Target, a globin family profile domain-containing protein from Pseudoalteromonas: MGINTFEKQLLLNSLTIIKPNFHCFSYTFQMHVKRESLDMLCLSSSKINEKTYILYCVLERIVMHLDDLRTVTPFIKHYANNLSNMGMSYEDTDILCNSFLATLKIHLKGCYSPKLENVWQQAISIFRSIVTGYLFNTSNIVHLNDFINKQQINQF

Starting design, an 86-residue minibinder: MTVEEALEIVEEILEELEEIDPSDVIGIWALMFDNMDAVVAADPELDDIIDFLEEIKNEKGMEQAQEMIEILEDYKEIQEERRRER

The predicted pose of the binder on its target:
């Protein structure tokens, strides 16, 4: 694992700072995502806010349950399935993760440090590993063709 | 926290889901995520909770209830694995 009790508390403290102002965090996050990919912006702002909140909650629960991640995997599996159904790729999950880190840096200001960034990268790596496990356990040529066809239909 | 206290929290969550405005999607997910520790601690018969969520989905058209049902069905398998691993 590599994340110790002190590092876990750093993560929880950063979430405590963000949570009361989540609306502002979500706006900044969406601006970062927009700069990297237009596909997520085809969703209504209400849907984007919902998916952003779920991501925040999943990451929060990963931090809370570092000793037993099995309580979190149903949420991560569900979130991964949602991303796949929207036609998002493995690379798009990297955009989400990097945008989350960039937004943390902005909203934590003087509380943001290289140490905190490194620990958040470790926590996000756990999320990424689980998501890619779910996305690629079933990946094959047939699933890729289904993904391409969904993009042509203009989903919503 | 006792099992009885955890069950009271679960009942309160379900009552709040029944009353919440279906358009308050952040509030709906907040109820789920903020109270998951109580759900885990209560180790309840998830079938009863799932049945109640089906009623909410049908009566209020709350699509988030279907998503919660799918999550809880996966969690049932985790509960069974944990009980076998003792």
């Amino acid at each position: 694992m590599g994340i110790n009790t002190f590092e876990k508390q750093l993560l929880l403290n950063s979430l405590t700072i963000i949570k009361p102002n989540f609306h502002c965090f979500s706006y900044t996050f969406q601006m970062h995502v927009k700069r990297e990919s237009l596909d997520m912006l085809c969703l209504s702002s209400s849907k984007i806010n919902e998916k952003t909140y779920i991501l925040y909650c999943v990451l929060e629960r990963i931090v809370m349950h570092l000793d037993d991640l099995r309580t979190v995997t149903p949420f991560i599996k569900h979130y991964a399935n949602n991303l796949s159904n929207m036609g998002m790729s493995y690379e798009d999950t990297d955009i989400l993760c990097n945008s989350f880190l960039a937004t943390l840096k902005i909203h934590l200001k003087g509380c943001y440090s290289p140490k905190l960034e490194n620990v958040w990268q470790q926590a996000i790596s756990i999320f990424r590993s689980i998501v890619t496990g779910y996305l690629f356990n079933t990946s094959n040529i047939v699933h890729l063709n289904d993904f391409i066809n969904k993009q042509q239909i203009n989903q919503f | 926290m006792t099992v009885e206290e955890a069950l009271e929290i679960v009942e309160e969550i379900l009552e709040e889901l029944e009353e919440i405005d279906p358009s308050d999607v952040i509030g709906i997910w907040a109820l789920m995520f903020d109270n998951m520790d109580a759900v885990v601690a209560a180790d309840p018969e998830l079938d009863d909770i799932i049945d109640f969520l089906e009623e909410i989905k049908n009566e209020k058209g709350m699509e988030q209830a279907q998503e919660m049902i799918e999550i809880l069905e996966d969690y049932k398998e985790i509960q069974e694995e944990r009980r076998r691993e003792r």

The site is a mostly helical surface of the target, where Tyr53, Ile54, Cys57, Val58, Pro74 and Phe75 offer nonpolar patches among charged residues such as Lys19, Glu50, Arg61, Asp68 and Lys77. The binder meets it with two helices. Helix 2 lays Trp29 and Phe33 along the target's stretch from Glu50 to Arg61, while helix 4 gathers Ile71, Tyr75 and Ile78 around target Pro74. All structures and binding effects here are computed predictions, not bench measurements.

Trial 1 makes D37R in helix 2. The variant is predicted to be a far worse binder than the running best, here the starting design. Binder Asp37 forms a salt bridge with target Arg61 and a hydrogen bond with target His65, whereas the arginine variant has no reliable bound position. Losing the acidic partner of Arg61 is the likely cause, and setting a positive charge opposite it may add to the cost.

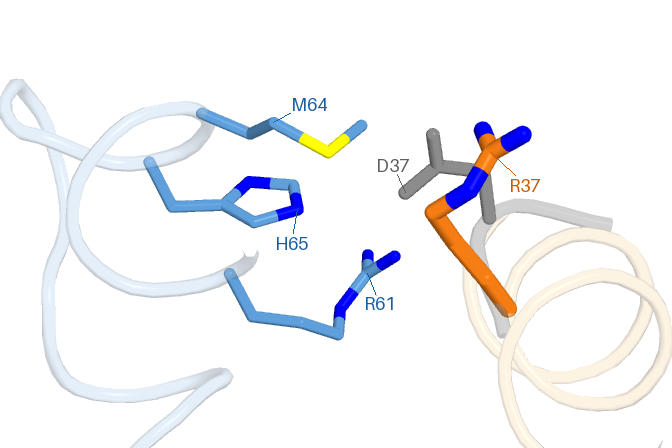
D37R laid onto the earlier design's pose, with the old side chain in gray, the new one in orange, and target Arg61, Met64 and His65 in blue. Throughout, dashed lines are the polar contacts of just the one model drawn; only those that persist from model to model count as bonds in the text.

Trial 2 makes I13V in helix 1. Next to the running best, the variant is predicted to bind the target better. Neither isoleucine nor the smaller valine keeps a contact with the target. Elsewhere, binder Met36 comes to rest against target Arg61, while binder Phe33 loses its backbone hydrogen bond to that residue. Removing a methyl group may alter how the binder's helices settle, though the contacts do not establish this. I13V is carried forward.

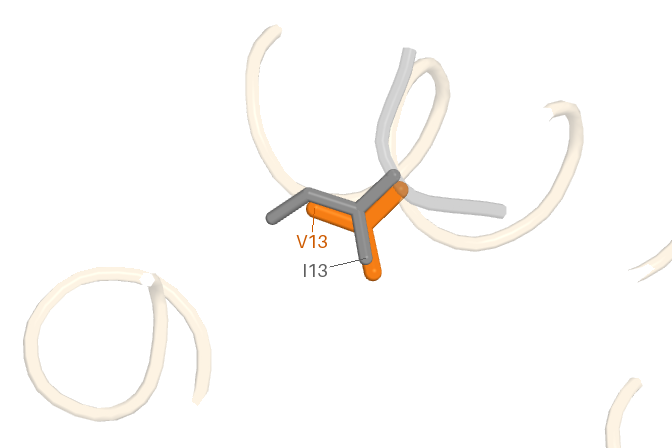
Close-up of I13V, with no target residue near enough to draw.

Trial 3 makes E67S in helix 4. Predicted affinity stays about the same. Binder Glu67 has mixed surroundings, forming a salt bridge with target Lys51 while lying near the like charge of target Glu50. Serine gives up both, yet still touches and hydrogen-bonds to target His78, and binder Ile71 picks up contact with target Pro74. The lost attraction and the relieved repulsion may roughly cancel. The running best keeps Glu67.

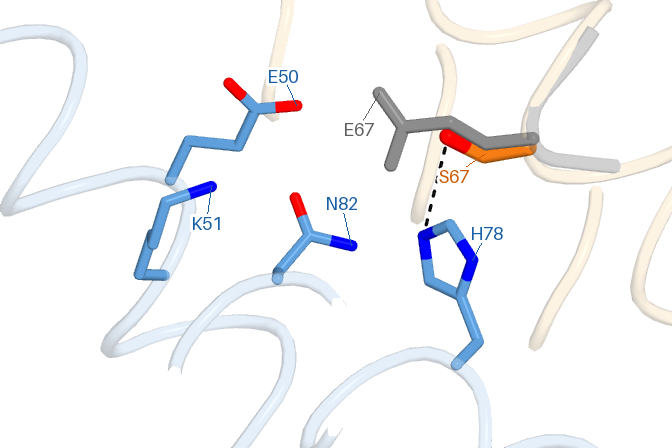
E67S beside target Glu50, Lys51, His78 and Asn82.

Trial 4 makes E18K in helix 1. In the model, the variant looks like a worse binder than the running best. Neither side chain has a lasting target contact, but binder Trp29 loses both its hydrogen bond and its packing with target Glu50. The charge reversal seems to act indirectly, by a route the contacts do not reveal, and it is dropped.

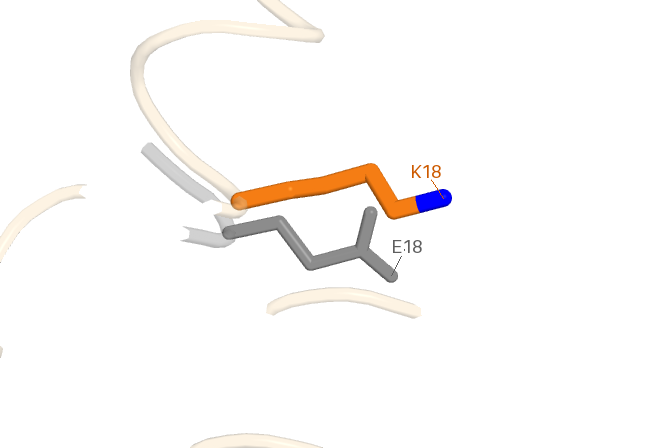
Close-up of E18K, with no target residue in drawing range.

Trial 5 makes R82M in helix 4. Compared with the running best, the variant is expected to bind far worse. Binder Arg82 pairs with target Asp68, although it also sits near the positive target Arg70. With methionine, no dependable complex emerges. A neutral side chain removes attraction and repulsion together, and here the salt bridge appears to matter much more. Arg82 stays.

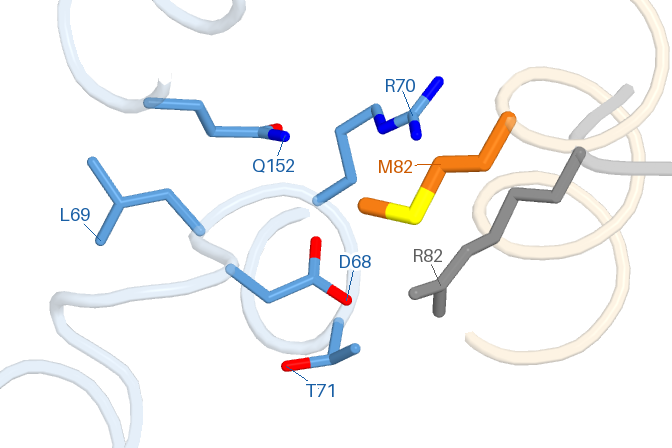
R82M laid onto the earlier design's pose, with target Asp68, Leu69, Arg70, Thr71 and Gln152.

Trial 6 makes D37S. Predicted affinity drops sharply. In the running best, binder Asp37 holds its salt bridge to target Arg61, and with serine the binder's placement becomes uncertain. Serine can hydrogen-bond but is short and uncharged, which suggests that losing the carboxylate is damaging even when no positive charge is introduced. The substitution is discarded.

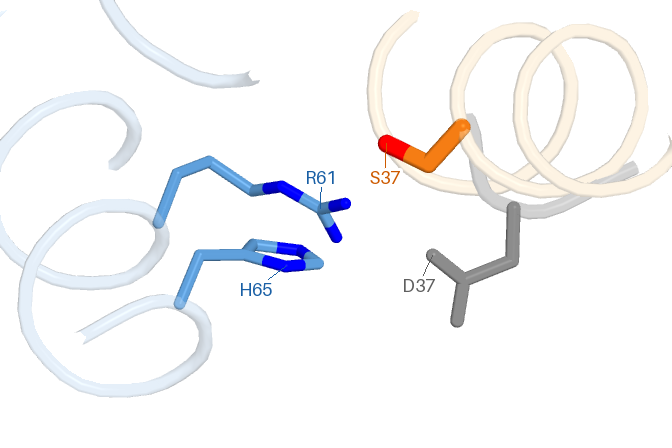
D37S laid onto the earlier design's pose, with target Arg61 and His65.

Trial 7 makes E63D in helix 4. As modelled, the variant looks like neither a better nor a worse binder than the running best. Binder Glu63 reaches target Lys47 to form a salt bridge, while aspartate, one methylene shorter, makes no persistent contact. This bridge seems to contribute little, as is common for pairs of flexible, solvated side chains. Glu63 is retained.

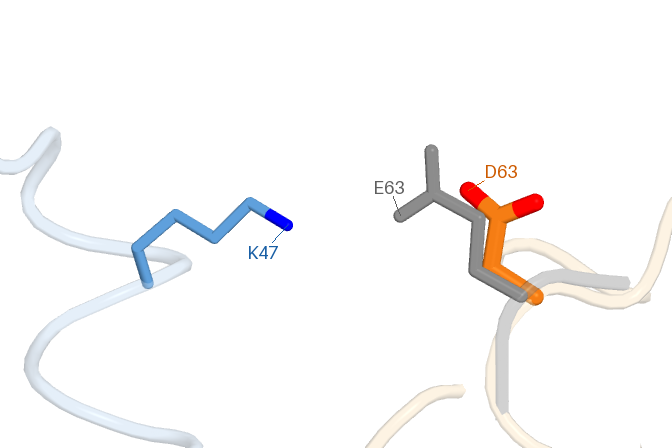
E63D beside target Lys47.

Trial 8 makes D37Q. Next to the running best, the variant is predicted to bind far worse. The salt bridge from binder Asp37 to target Arg61 is no longer possible, and the model cannot place the binder reliably. Glutamine offers length and a polar amide, but no charge. Taken with arginine and serine, it points to a need for negative charge here. Asp37 stays.

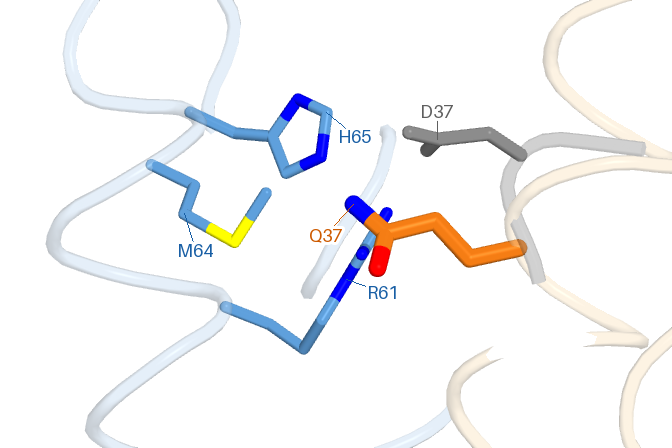
D37Q laid onto the earlier design's pose, with target Arg61, Met64 and His65.

Trial 9 makes V25A in helix 2. Predicted affinity goes up. Alanine lies against target Glu50 just as valine does, and binder Ile71 gains contact with target Pro74. Alanine suits a helix better than the beta-branched valine and puts less nonpolar bulk beside a charged group, and either property could account for the gain. V25A joins I13V in the running best.

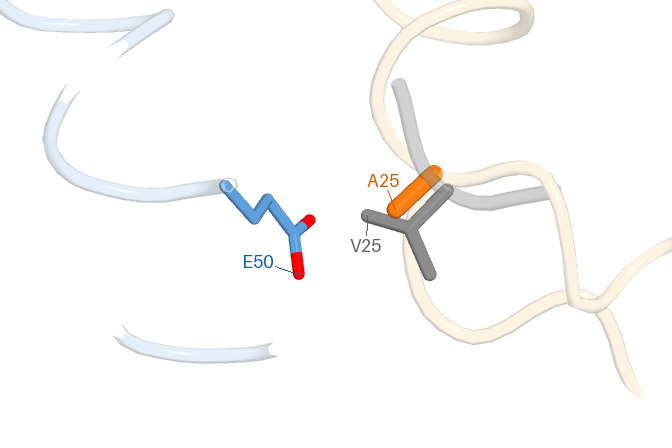
V25A beside target Glu50.

Trial 10 makes K60R in helix 3. In the prediction, the variant looks like a far worse binder than the running best. Binder Lys60 has no stable contact with the target and arginine preserves its charge, yet no trustworthy bound arrangement is found. The contacts do not explain this. Lys60 is kept.

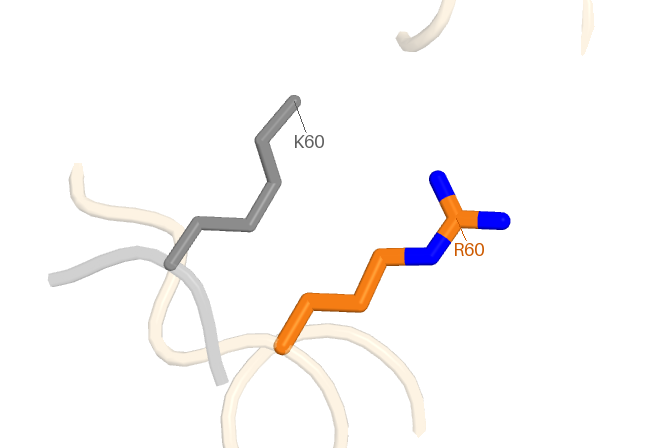
K60R laid onto the earlier design's pose, with no target residue near enough to draw.

Trial 11 makes S23E in the loop before helix 2. Against the running best, the variant is computed to bind far worse. Binder Ser23 has no regular target partner, but glutamate brings a negative charge close to target Glu50, and the binder shifts. Its Ala25 and Trp29 both lose contact with Glu50, including the tryptophan's hydrogen bond. Repulsion probably drives the move, and new contacts from binder Ile26 to target Ile54 and binder Asp34 to target Arg61 apparently cannot compensate. Ser23 stays.

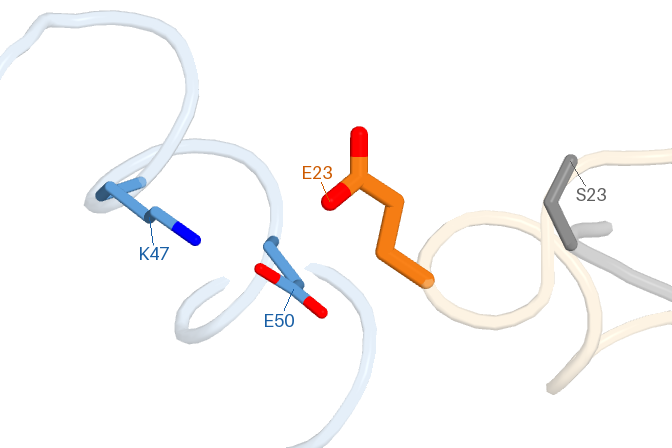
S23E with the old binder laid onto the new pose, beside target Lys47 and Glu50.

Trial 12 makes E70D in helix 4. Predicted affinity falls steeply. Binder Glu70 only grazes target His78, and aspartate holds no contact. Further off, binder Asp34 loses its salt bridge with target Lys19, while binder Tyr75 meets target Phe75. Aspartate's lower helix propensity may disturb helix 4, since the local contact seems too small to explain the loss. The substitution is dropped.

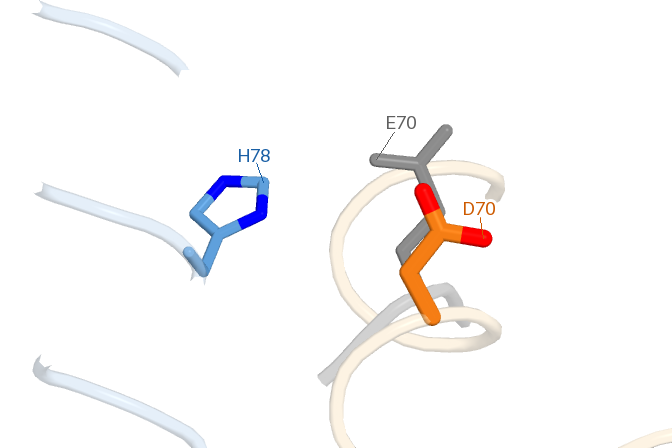
E70D beside target His78.

Trial 13 makes M36F in helix 2. The modelled variant looks like a better binder than the running best. Phenylalanine rests on target Arg61 and Phe75, the same partners as methionine, while binder Asp74 stops packing against target Lys77. A flat, rigid ring plausibly fits an aromatic neighbor and an arginine side chain better than flexible methionine does. M36F is carried forward with I13V and V25A.

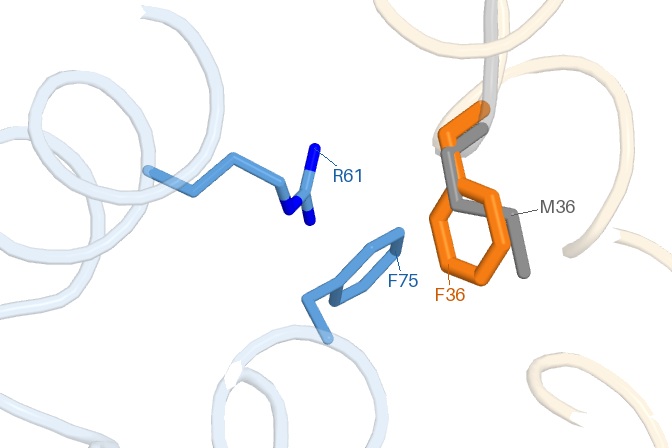
M36F beside target Arg61 and Phe75.

Trial 14 makes I26V in helix 2. Next to the running best, the variant is expected to bind worse. Binder Ile26 spans target Asn49 and Tyr53, while valine reaches only Tyr53. Binder Glu85 also loses its salt bridge with target Arg70, though binder Asp74 regains its packing with target Lys77. Isoleucine's extra methyl group probably supplies useful reach, and Ile26 stays.

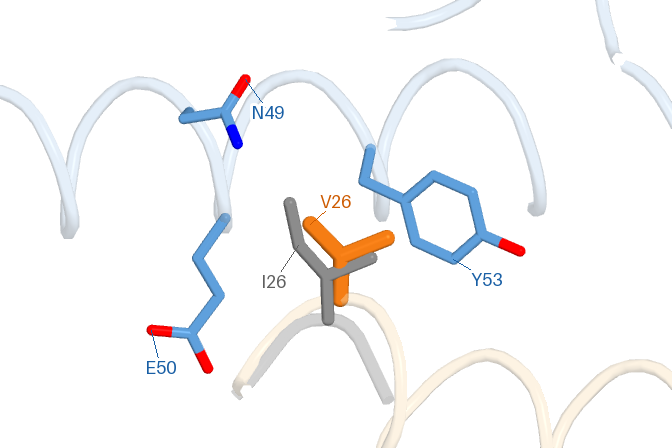
I26V beside target Asn49, Glu50 and Tyr53.

Trial 15 makes M68P in helix 4. Predicted affinity goes down by a wide margin. Neither residue engages the target steadily, but binder Trp29 loses its hold on target Glu50 and Tyr53. Binder Ile26 now touches target Glu50, and binder Phe33 recovers its backbone hydrogen bond to target Arg61. Proline lacks the amide hydrogen a helix needs, so it likely distorts helix 4 and, through it, the binding face. Met68 is kept.

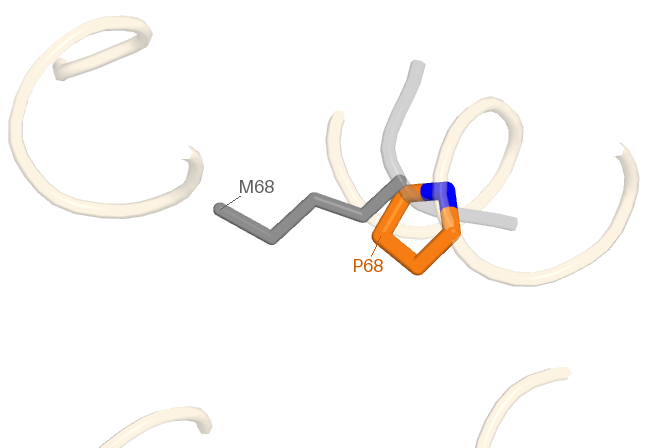
Close-up of M68P, with no target residue close enough to show.

Trial 16 makes Q79L in helix 4. The variant is predicted to be a much worse binder than the running best. Binder Gln79 has no consistent target contact, and with leucine the binding geometry is left uncertain. Exchanging a polar side chain for a greasy one could affect the binder itself, but the contacts offer no explanation. Gln79 stays.

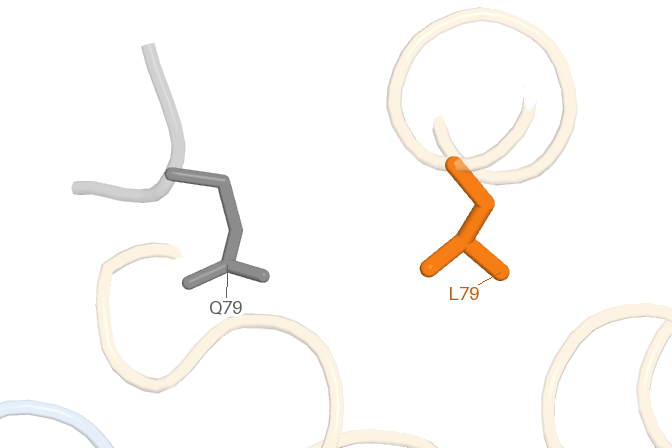
Q79L laid onto the earlier design's pose, with no target residue in drawing range.

Trial 17 makes E67K. Relative to the running best, the variant is computed to bind far worse. Binder Glu67 touches and hydrogen-bonds to target His78 while lying near target Glu50. Lysine might seem a natural partner for that acid, yet it yields no credible complex. Since serine preserves the His78 contacts and is tolerated, lysine may disrupt them or be repelled by nearby target Lys51. It is not adopted.

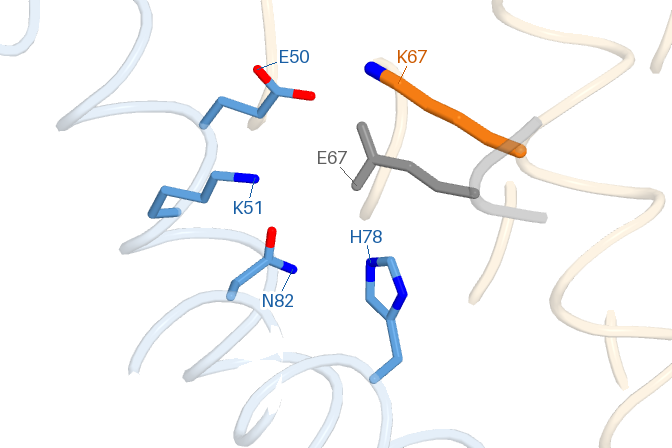
E67K laid onto the earlier design's pose, with target Glu50, Lys51, His78 and Asn82.

The overall best is I13V+V25A+M36F, which has a confidently modelled interface and is predicted to bind far better than the starting design.

Its sequence: MTVEEALEIVEEVLEELEEIDPSDAIGIWALMFDNFDAVVAADPELDDIIDFLEEIKNEKGMEQAQEMIEILEDYKEIQEERRRER

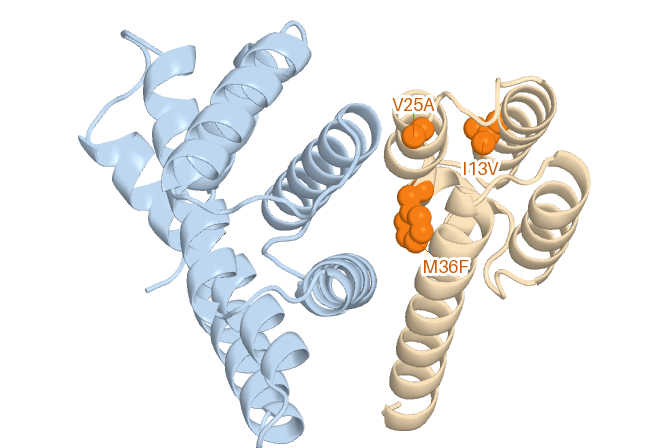
The whole final complex, with the target in pale blue, the binder in pale orange, and the side chains changed by I13V+V25A+M36F as orange spheres.

Against this target, the predictions favor a nonpolar binding face held by particular charge pairs. On helix 2, that means Trp29 against target Glu50, Tyr53 and Ile54, aromatic rings at 33 and 36 against target Arg61 and Phe75, isoleucine's reach at 26, and a small alanine at 25. On helix 4, Ile71, Tyr75 and Ile78 cover the area around target Pro74, although these, like binder Trp29 and Phe33, are supported only by their contacts and are never varied. Among the polar positions, the predictions favor aspartate at 37 for target Arg61, arginine at 82 for target Asp68, and glutamate or serine at 67 to hydrogen-bond with target His78. The bridge from binder position 63 to target Lys47 appears dispensable.

The predictions disfavor removing the charge at binder position 37 or 82, placing glutamate at 23 near target Glu50, and putting lysine at 67 or proline within helix 4. Positions with little or no target contact also call for care: valine is preferred to isoleucine at 13, E18K lowers predicted binding, and Q79L and the seemingly conservative K60R and E70D lower it greatly.